Residue edits in a minibinder for a Bradyrhizobium DUF2147 protein

The target was a DUF2147 domain-containing protein from Bradyrhizobium sp.

Target sequence: MKRALAAIGASLMVTATAALAQKPPSNNKPMPVPAQPAEVAGVWLNPTGNTRVRISPCGPALCGNITWLKISNDPQTGEPLTDKNNPDPASRNRPLLGLQLLTDLKPGRAAGEWTGKVYSPNEGKFYNANFSMDGPNEIKMEACLVIGLLCRTQTWTRVN

Starting binder sequence: MTEEEKEEAEFAKEAYKIYQDYLEKEKKRENGEEDGYVDDLPPLKIKDPAELARLLKIYAKIKQ

Predicted complex (target, then binder):
């Protein structure tokens, strides 16, 4: 009874031993997995290629901050470009680089969908936005005013 | 005025302001006056012209 299984150890070594070296050892109950970012998290490039935004956790939701600008400094003065069109005068001197464009991103009604707020520094305006992932590397964003009466749509592509 | 009517009146007022801002923005874009180094946004589109028209009529009545 017991000795009929002794050969199993040898056959495992013959066939699968090298393959197991490619996997992390999993000897016990699954270890706690580090928190993983949502699929929408990562670095995204806008359609014109002039802005990269990192989407990452911010409390119970996700946020998006500018991590790169094609032009981050005023070509004439050399000073950082600022949020000069912000409706709040106290905010107008903050740099565009690092600026939070996306806030309060939360899962939408369906898988791959998200809702949140989008800020446009060029306009100094906030939009209600719906995001829909089109595969792992594309997000279609619809940004709207007045509950969907006035909208614009963009497709952003993953950088990282 | 009912609470529902007050809410719709405030919504119509907000819609009017947003629509006027949109028209001003579009005029600046046509004149090349827009200054932007971050994200060239496509123009806003009116997704529901009938609803916008309805709200604008409500606002026009409130302004009287």
């Amino acid at each position: 009874m017991k000795r009929a299984l002794a050969a199993i150890g040898a056959s495992l070594m013959v066939t699968a031993t090298a393959a197991l070296a490619q996997k992390p050892p999993s000897n016990n109950k699954p270890m706690p997995v580090p928190a993983q970012p949502a699929e929408v998290a990562g670095v995204w490039l806008n359609p014109t290629g002039n802005t990269r935004v990192r989407i990452s956790p911010c409390g119970p939701a996700l946020c998006g901050n500018i991590t790169w600008l094609k032009i981050s400094n005023d070509p004439q003065t050399g000073e950082p470009l600022t949020d000069k069109n912000n409706p709040d005068p106290a905010s107008r001197n903050r740099p565009l680089l690092g600026l939070q464009l996306l806030t309060d991103l939360k899962p939408g009604r369906a898988a791959g969908e998200w809702t949140g707020k989008v800020y446009s520094p060029n306009e100094g305006k906030f939009y209600n936005a719906n995001f829909s992932m089109d595969g792992p590397n594309e997000i279609k964003m619809e940004a709207c005013l007045v509950i969907g009466l006035l909208c614009r749509t963009q497709t952003w592509t993953r950088v990282n | 005025m009912t609470e529902e009517e007050k809410e719709e009146a405030e919504f119509a007022k907000e819609a009017y302001k947003i629509y006027q801002d949109y028209l001003e923005k579009e005029k600046k874009r046509e004149n090349g006056e827009e200054d932007g180094y971050v994200d060239d946004l496509p123009p806003l589109k009116i997704k529901d012209p009938a609803e916008l028209a309805r709200l604008l009529k409500i606002y026009a009545k409130i302004k009287q």

Every structure and binding outcome here came from computed predictions of the interface, not from measurement.

1. D40E lengthened an acidic loop residue of the binder, and E51S put a small polar residue in its second helix. Neither position had known contacts, since the starting design could not be reliably placed on the target. For the D40E/E51S variant, binding probably deteriorated. Its placement was also uncertain, leaving no contacts to explain the decline, and the starting design was kept.

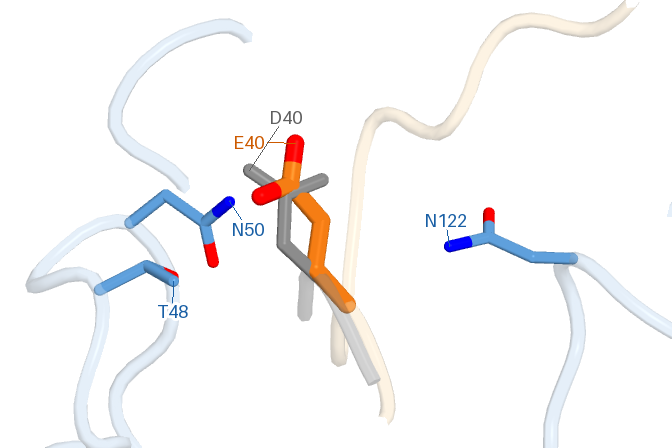
D40E near target Thr48, Asn50 and Asn122, with the old side chain gray, the new one orange and target residues blue, as in all close-ups. The close-ups each come from a single predicted structure, whose polar contacts are dashed; the text follows the consensus of the predictions, so the two can differ.

2. K25R exchanged one basic residue for another in the binder's first helix, where Lys25 had no established partners. Variant K25R was predicted to behave as a binder equivalent to the starting design. Arg25 lay against target Glu123 and Lys125 and hydrogen-bonded to the Glu123 backbone, but repulsion from Lys125 may have offset these contacts. The edit was not kept.

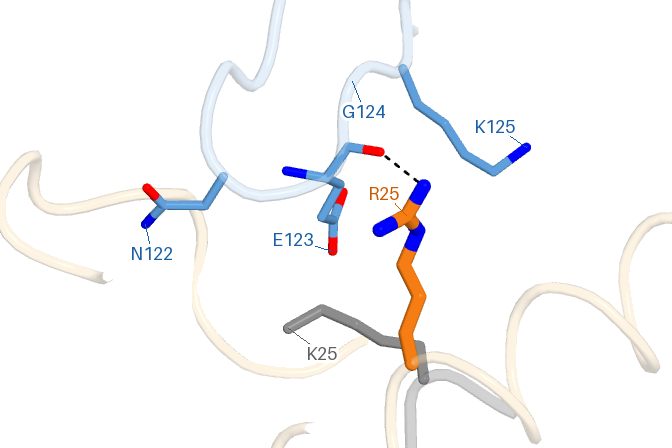
K25R with target Asn122, Glu123, Gly124 and Lys125.

3. V38M and D48E lengthened two binder loop residues, neither with defined contacts. Bottom line on V38M/D48E: predicted binding unaffected. The binder still had no dependable position, so little could be learned about either site, and both edits were dropped.

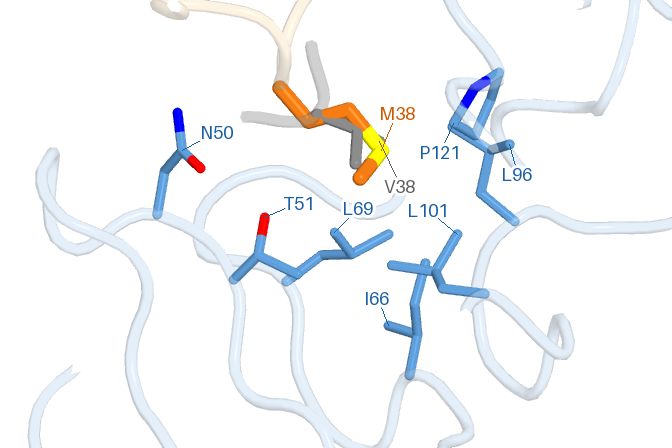
V38M with target residues including Thr51, Leu69, Leu96 and Pro121.

4. L41N put a polar amide in the binder's loop in place of a leucine whose partners were unknown. For the L41N variant, binding to the target probably improved. Asn41 hydrogen-bonded to target Ser120, Arg152 and Gln154 and rested against Arg152. An amide can donate and accept hydrogen bonds, as leucine's side chain cannot, and this plausibly helped seat the loop. The variant became the best design so far.

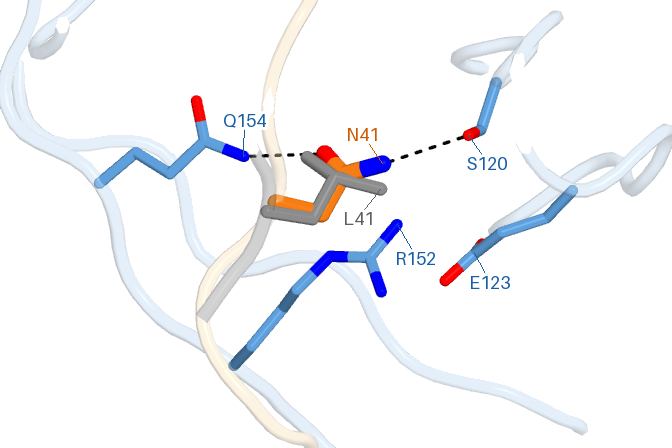
L41N with target Ser120, Glu123, Arg152 and Gln154.

5. V38R replaced a loop valine that nestled among target Thr51, Leu69, Leu96 and Pro121, its backbone hydrogen-bonded to Asn122. Variant V38R was predicted to bind about as well as the best design so far. Arg38 only grazed Asn122, and the contacts did not explain why giving up a largely nonpolar patch cost so little. Val38 stayed.

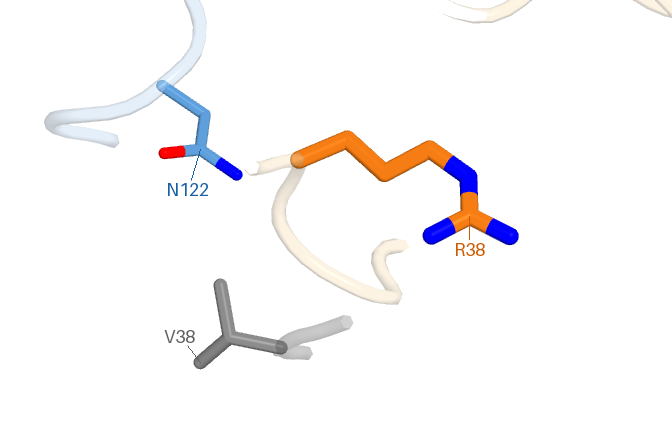
V38R with target Asn122, the old binder being superimposed on the new pose.

6. K25M removed the charge from a first-helix residue that lay against target Glu123 and Lys125. Bottom line on K25M: improved predicted binding. Met25 still touched Glu123. Elsewhere, binder Asp40 gained contact with target Pro47 and a backbone hydrogen bond to Gln154, while binder Asn41 traded its Gln154 bond for contact with Glu123. Methionine probably offered lysine's reach without a positive charge near target Lys125. The edit was carried forward.

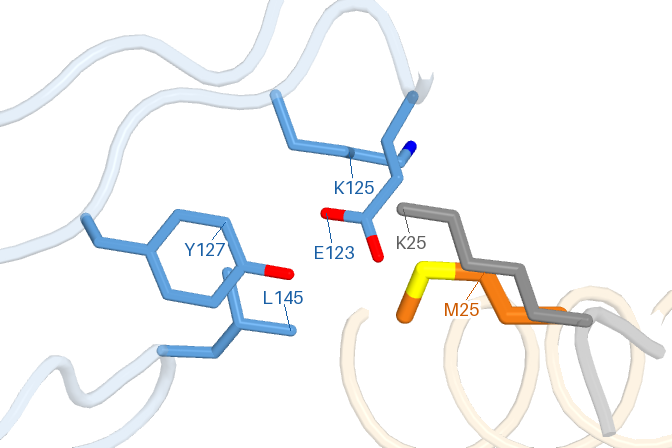
K25M with target Glu123, Lys125, Tyr127 and Leu145.

7. E34Y introduced an aromatic ring in the loop, where Glu34 had made no lasting contact with the target. For the E34Y variant, binding probably improved greatly. Tyr34 lay against target Asn122 and Glu123, and binder Asp39, Pro42 and Lys47 gained contacts, although Asn41 and Pro42 also lost some. The ring likely supplied a broad packing surface while removing an acid from the neighborhood of Glu123. This became the best design so far.

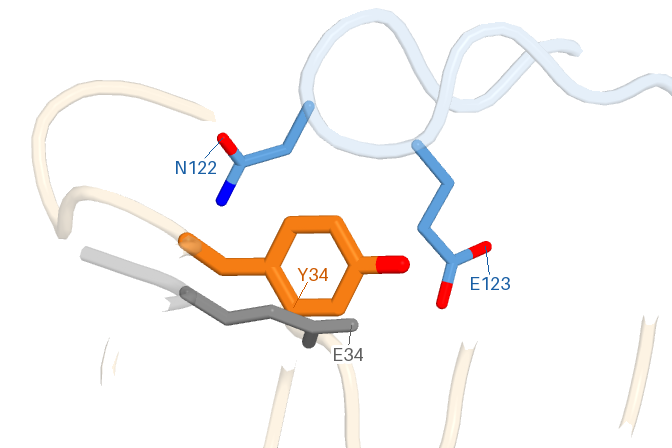
E34Y with target Asn122 and Glu123.

8. Y34N exchanged that ring, which covered target Asn122 and Glu123, for a small amide. Variant Y34N behaved in the prediction as a severely compromised binder. Asn34 hydrogen-bonded to Asn122 but lost the packing, and binder Asn41 swapped its bonds to Asn122 and Glu123 for one to Arg152. Since asparagine was also uncharged, tyrosine's advantage probably lay in its ring more than in the removal of an acid. Tyr34 was retained.

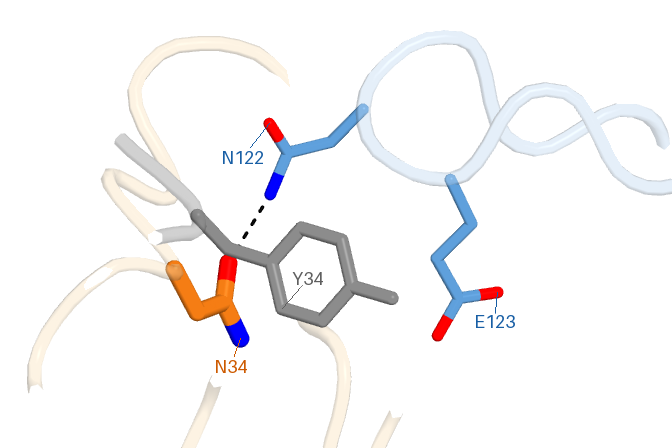
Y34N with target Asn122 and Glu123.

9. K45E reversed the charge of a loop residue whose backbone hydrogen-bonded to that of target Cys151. Bottom line on K45E: predicted binding essentially unchanged. Glu45 kept the bond, although binder Ile18 lost touch with target Val146. A purely main-chain contact was presumably indifferent to side-chain charge. The edit was not adopted.

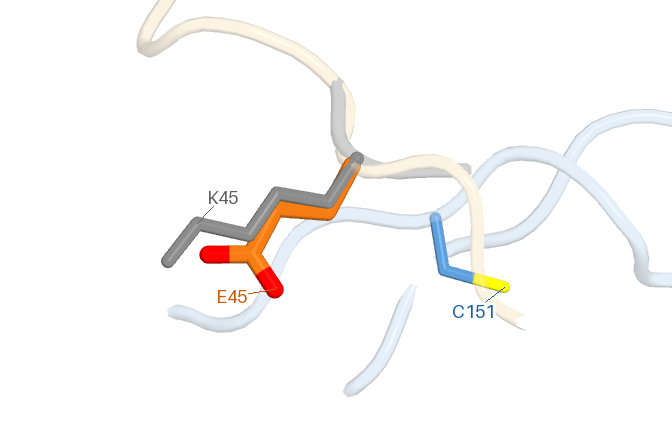
K45E with target Cys151.

10. M25H placed an imidazole ring in the first helix, where methionine now touched both Glu123 and Lys125 of the target. For the M25H variant, binding probably deteriorated sharply. His25 touched only Glu123, and binder Leu44 lost target Leu145, while Pro42 gained Gln154. The shorter, stiffer, more polar side chain may have fitted less well than a flexible one and disturbed nearby packing. Met25 remained.

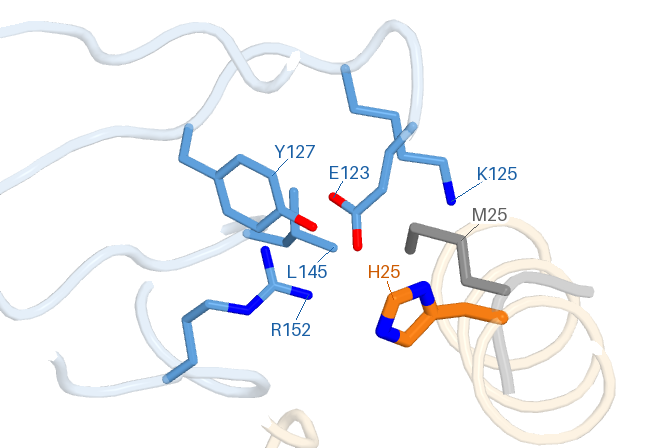
M25H with target Glu123, Lys125, Tyr127, Leu145 and Arg152.

11. D39W put a bulky aromatic residue in the loop, where Asp39 hydrogen-bonded to target Ser120 and the Asn122 backbone, and through its own backbone to Asn50 and Thr51. Variant D39W was predicted to be a compromised binder. Trp39 kept the bonds made by its backbone and reached Leu101, Val118, Ser120, Pro121 and Trp156, but the side-chain bonds vanished, and binder Asp21 and Met25 lost contacts. The added nonpolar surface apparently failed to repay these losses, and Asp39 was kept.

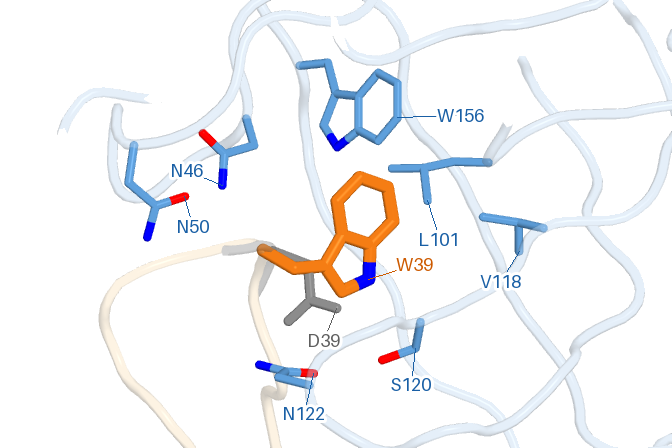
D39W with target residues including Asn50, Leu101, Val118, Ser120, Asn122 and Trp156.

12. D40N neutralized a loop aspartate that fitted against target Asn46, Pro47 and Thr48 and hydrogen-bonded to Asn46, Thr48 and Gln154. Bottom line on D40N: poorer predicted binding. Asn40 merely brushed Thr48 and Asn122. Binder Tyr37 gained a backbone bond to target Asn50, but Asp21 and Tyr34 lost contacts and Asp35 lost its salt bridge to target Lys84. The amide's hydrogen-bonding pattern perhaps suited this turn of the target badly. The edit was discarded.

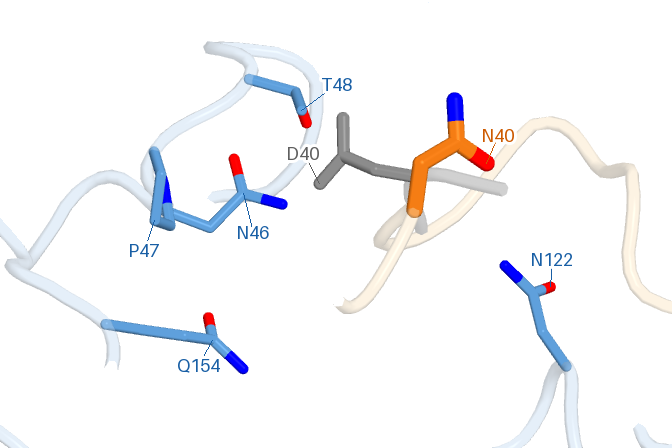
D40N with target Asn46, Pro47, Thr48, Asn122 and Gln154.

13. K45E was paired with E51V. Binder Lys45 made its backbone bond to target Cys151, and Glu51, in the second helix, touched target Leu149. For the K45E/E51V variant, binding probably persisted unchanged. Both contacts survived, suggesting that Leu149 was served as well by glutamate's carbon chain as by valine. Neither edit was kept.

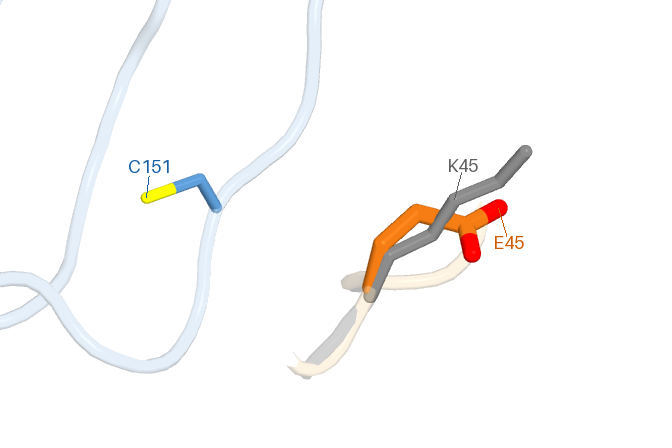
K45E with target Cys151.

14. F11L and E14V altered the first helix, where Phe11 touched target Ile147 and Glu14 touched Val146 and Ile147. Variant F11L/E14V was predicted to behave as an improved binder. Leu11 and Val14 both met Ile147, although positions 14 and 18 of the binder lost contact with Val146. Aliphatic side chains may have matched this nonpolar loop better, but neither edit could be credited alone. Both entered the best design so far.

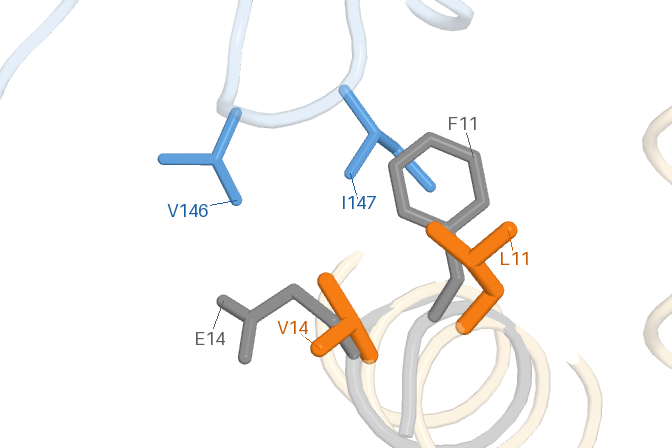
F11L and E14V with target Val146 and Ile147.

15. L44W enlarged a loop leucine seated among target Tyr127, Leu145, Cys151 and Arg152. Bottom line on L44W: much poorer predicted binding. Trp44 kept those neighbors and added Ala143 and Leu150, and binder Ile18 regained target Val146. However, the binder lost the contact of Asp40 with Pro47, the bond of Asn41 to Glu123 and the salt bridge of Lys47 to Glu142. The large ring probably displaced the loop on both sides. Leu44 stayed.

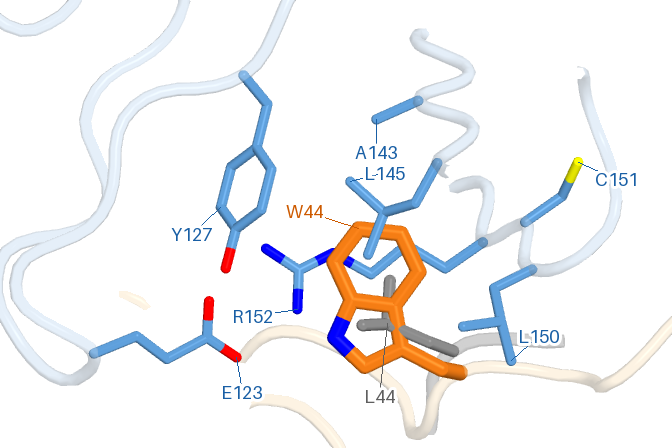
L44W with target residues including Tyr127, Ala143, Leu145, Leu150, Cys151 and Arg152.

16. K47R replaced a loop lysine that formed a salt bridge with target Glu142, paired backbones with Leu149 and touched Leu149 and Cys151. For the K47R variant, binding probably stayed about the same. Arg47 preserved everything but the Cys151 contact, so either basic residue seemed adequate. Lys47 was retained.

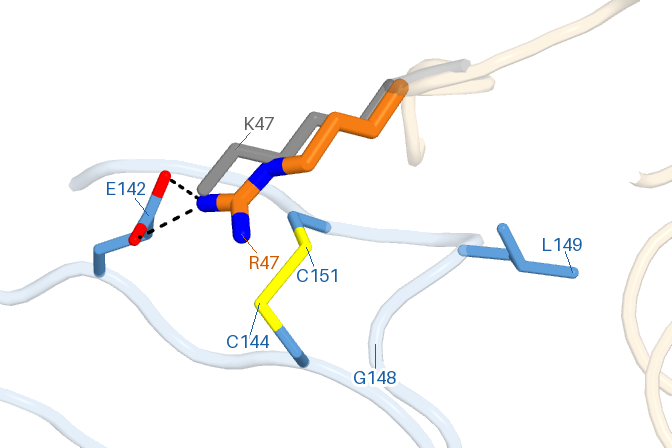
K47R with target Glu142, Cys144, Gly148, Leu149 and Cys151.

17. D40S shortened the loop aspartate that hydrogen-bonded to target Asn46 and Thr48 and lay against Pro47. Variant D40S was modelled as a binder equivalent to the best design so far. Ser40 stayed against Pro47 and Thr48 and hydrogen-bonded to Gln154, while binder Asp39 gained a backbone bond to Thr48. Negative charge thus appeared dispensable, and serine may have succeeded where asparagine did not by staying seated on the turn. The edit was not adopted.

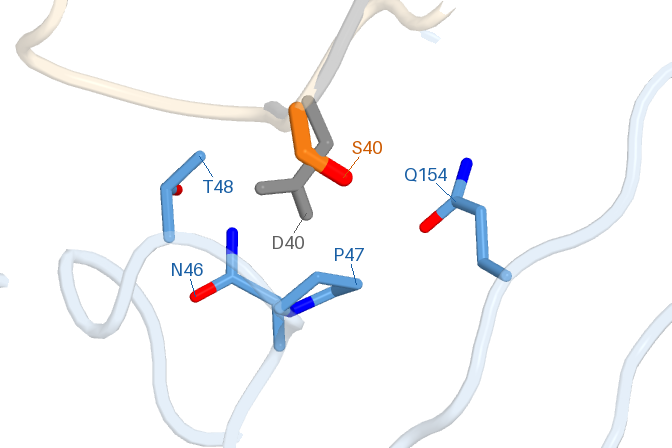
D40S with target Asn46, Pro47, Thr48 and Gln154.

18. D39N neutralized the loop aspartate bonded to target Ser120 and Asn122, and L44K put a charge in place of the leucine among Tyr127, Leu145, Cys151 and Arg152. Bottom line on D39N/L44K: far poorer predicted binding. The binder could no longer be placed reliably. Altered hydrogen bonding or a lysine forced among nonpolar groups beside Arg152 could have been responsible, but the effects could not be separated. Both edits were dropped.

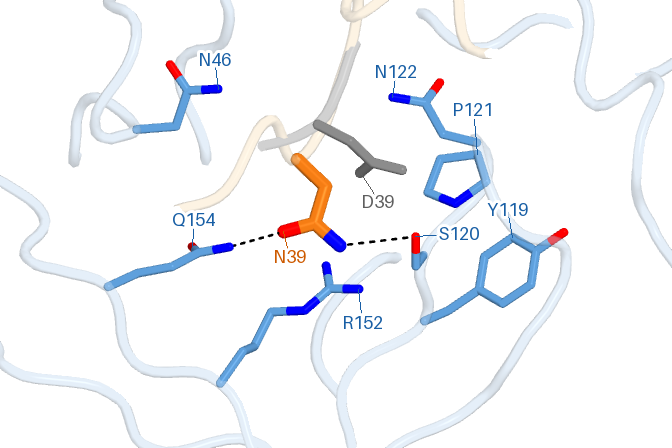
D39N with target residues including Asn46, Ser120, Asn122, Arg152 and Gln154.

The best design overall was variant 14, carrying F11L, E14V, K25M, E34Y and L41N. It was predicted to bind far better than the starting design, with a confidently modelled interface.

Final binder sequence: MTEEEKEEAELAKVAYKIYQDYLEMEKKRENGEYDGYVDDNPPLKIKDPAELARLLKIYAKIKQ

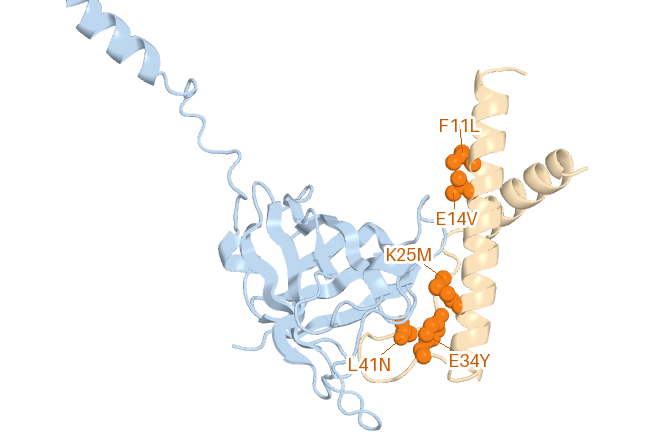
The final complex, with the target pale blue, the binder pale orange and side chains that differ from the start shown as orange spheres.

The predictions favored an interface carried largely by the binder's long loop. They called for an aromatic ring at 34 over target Asn122 and Glu123, and for compact polar residues after it: aspartate at 39 beside Ser120, aspartate or serine at 40 against Pro47 and Thr48, and asparagine at 41, finally bonded to Asn122 and Glu123. Leucine suited position 44, between target Tyr127 and Leu145. Position 45 contributed through its backbone and accepted either charge, while lysine or arginine at 47 paired with target Glu142. In the first helix, the predictions favored neutral, flexible methionine at 25 and the aliphatic pair Leu11 and Val14 against target Ile147.

They disfavored tryptophan at binder positions 39 and 44, histidine at 25, asparagine at 34 or 40, and the combination of Asn39 with Lys44. Extra contacts at one position did not improve predicted binding when they came with the loss of hydrogen bonds and packing around it.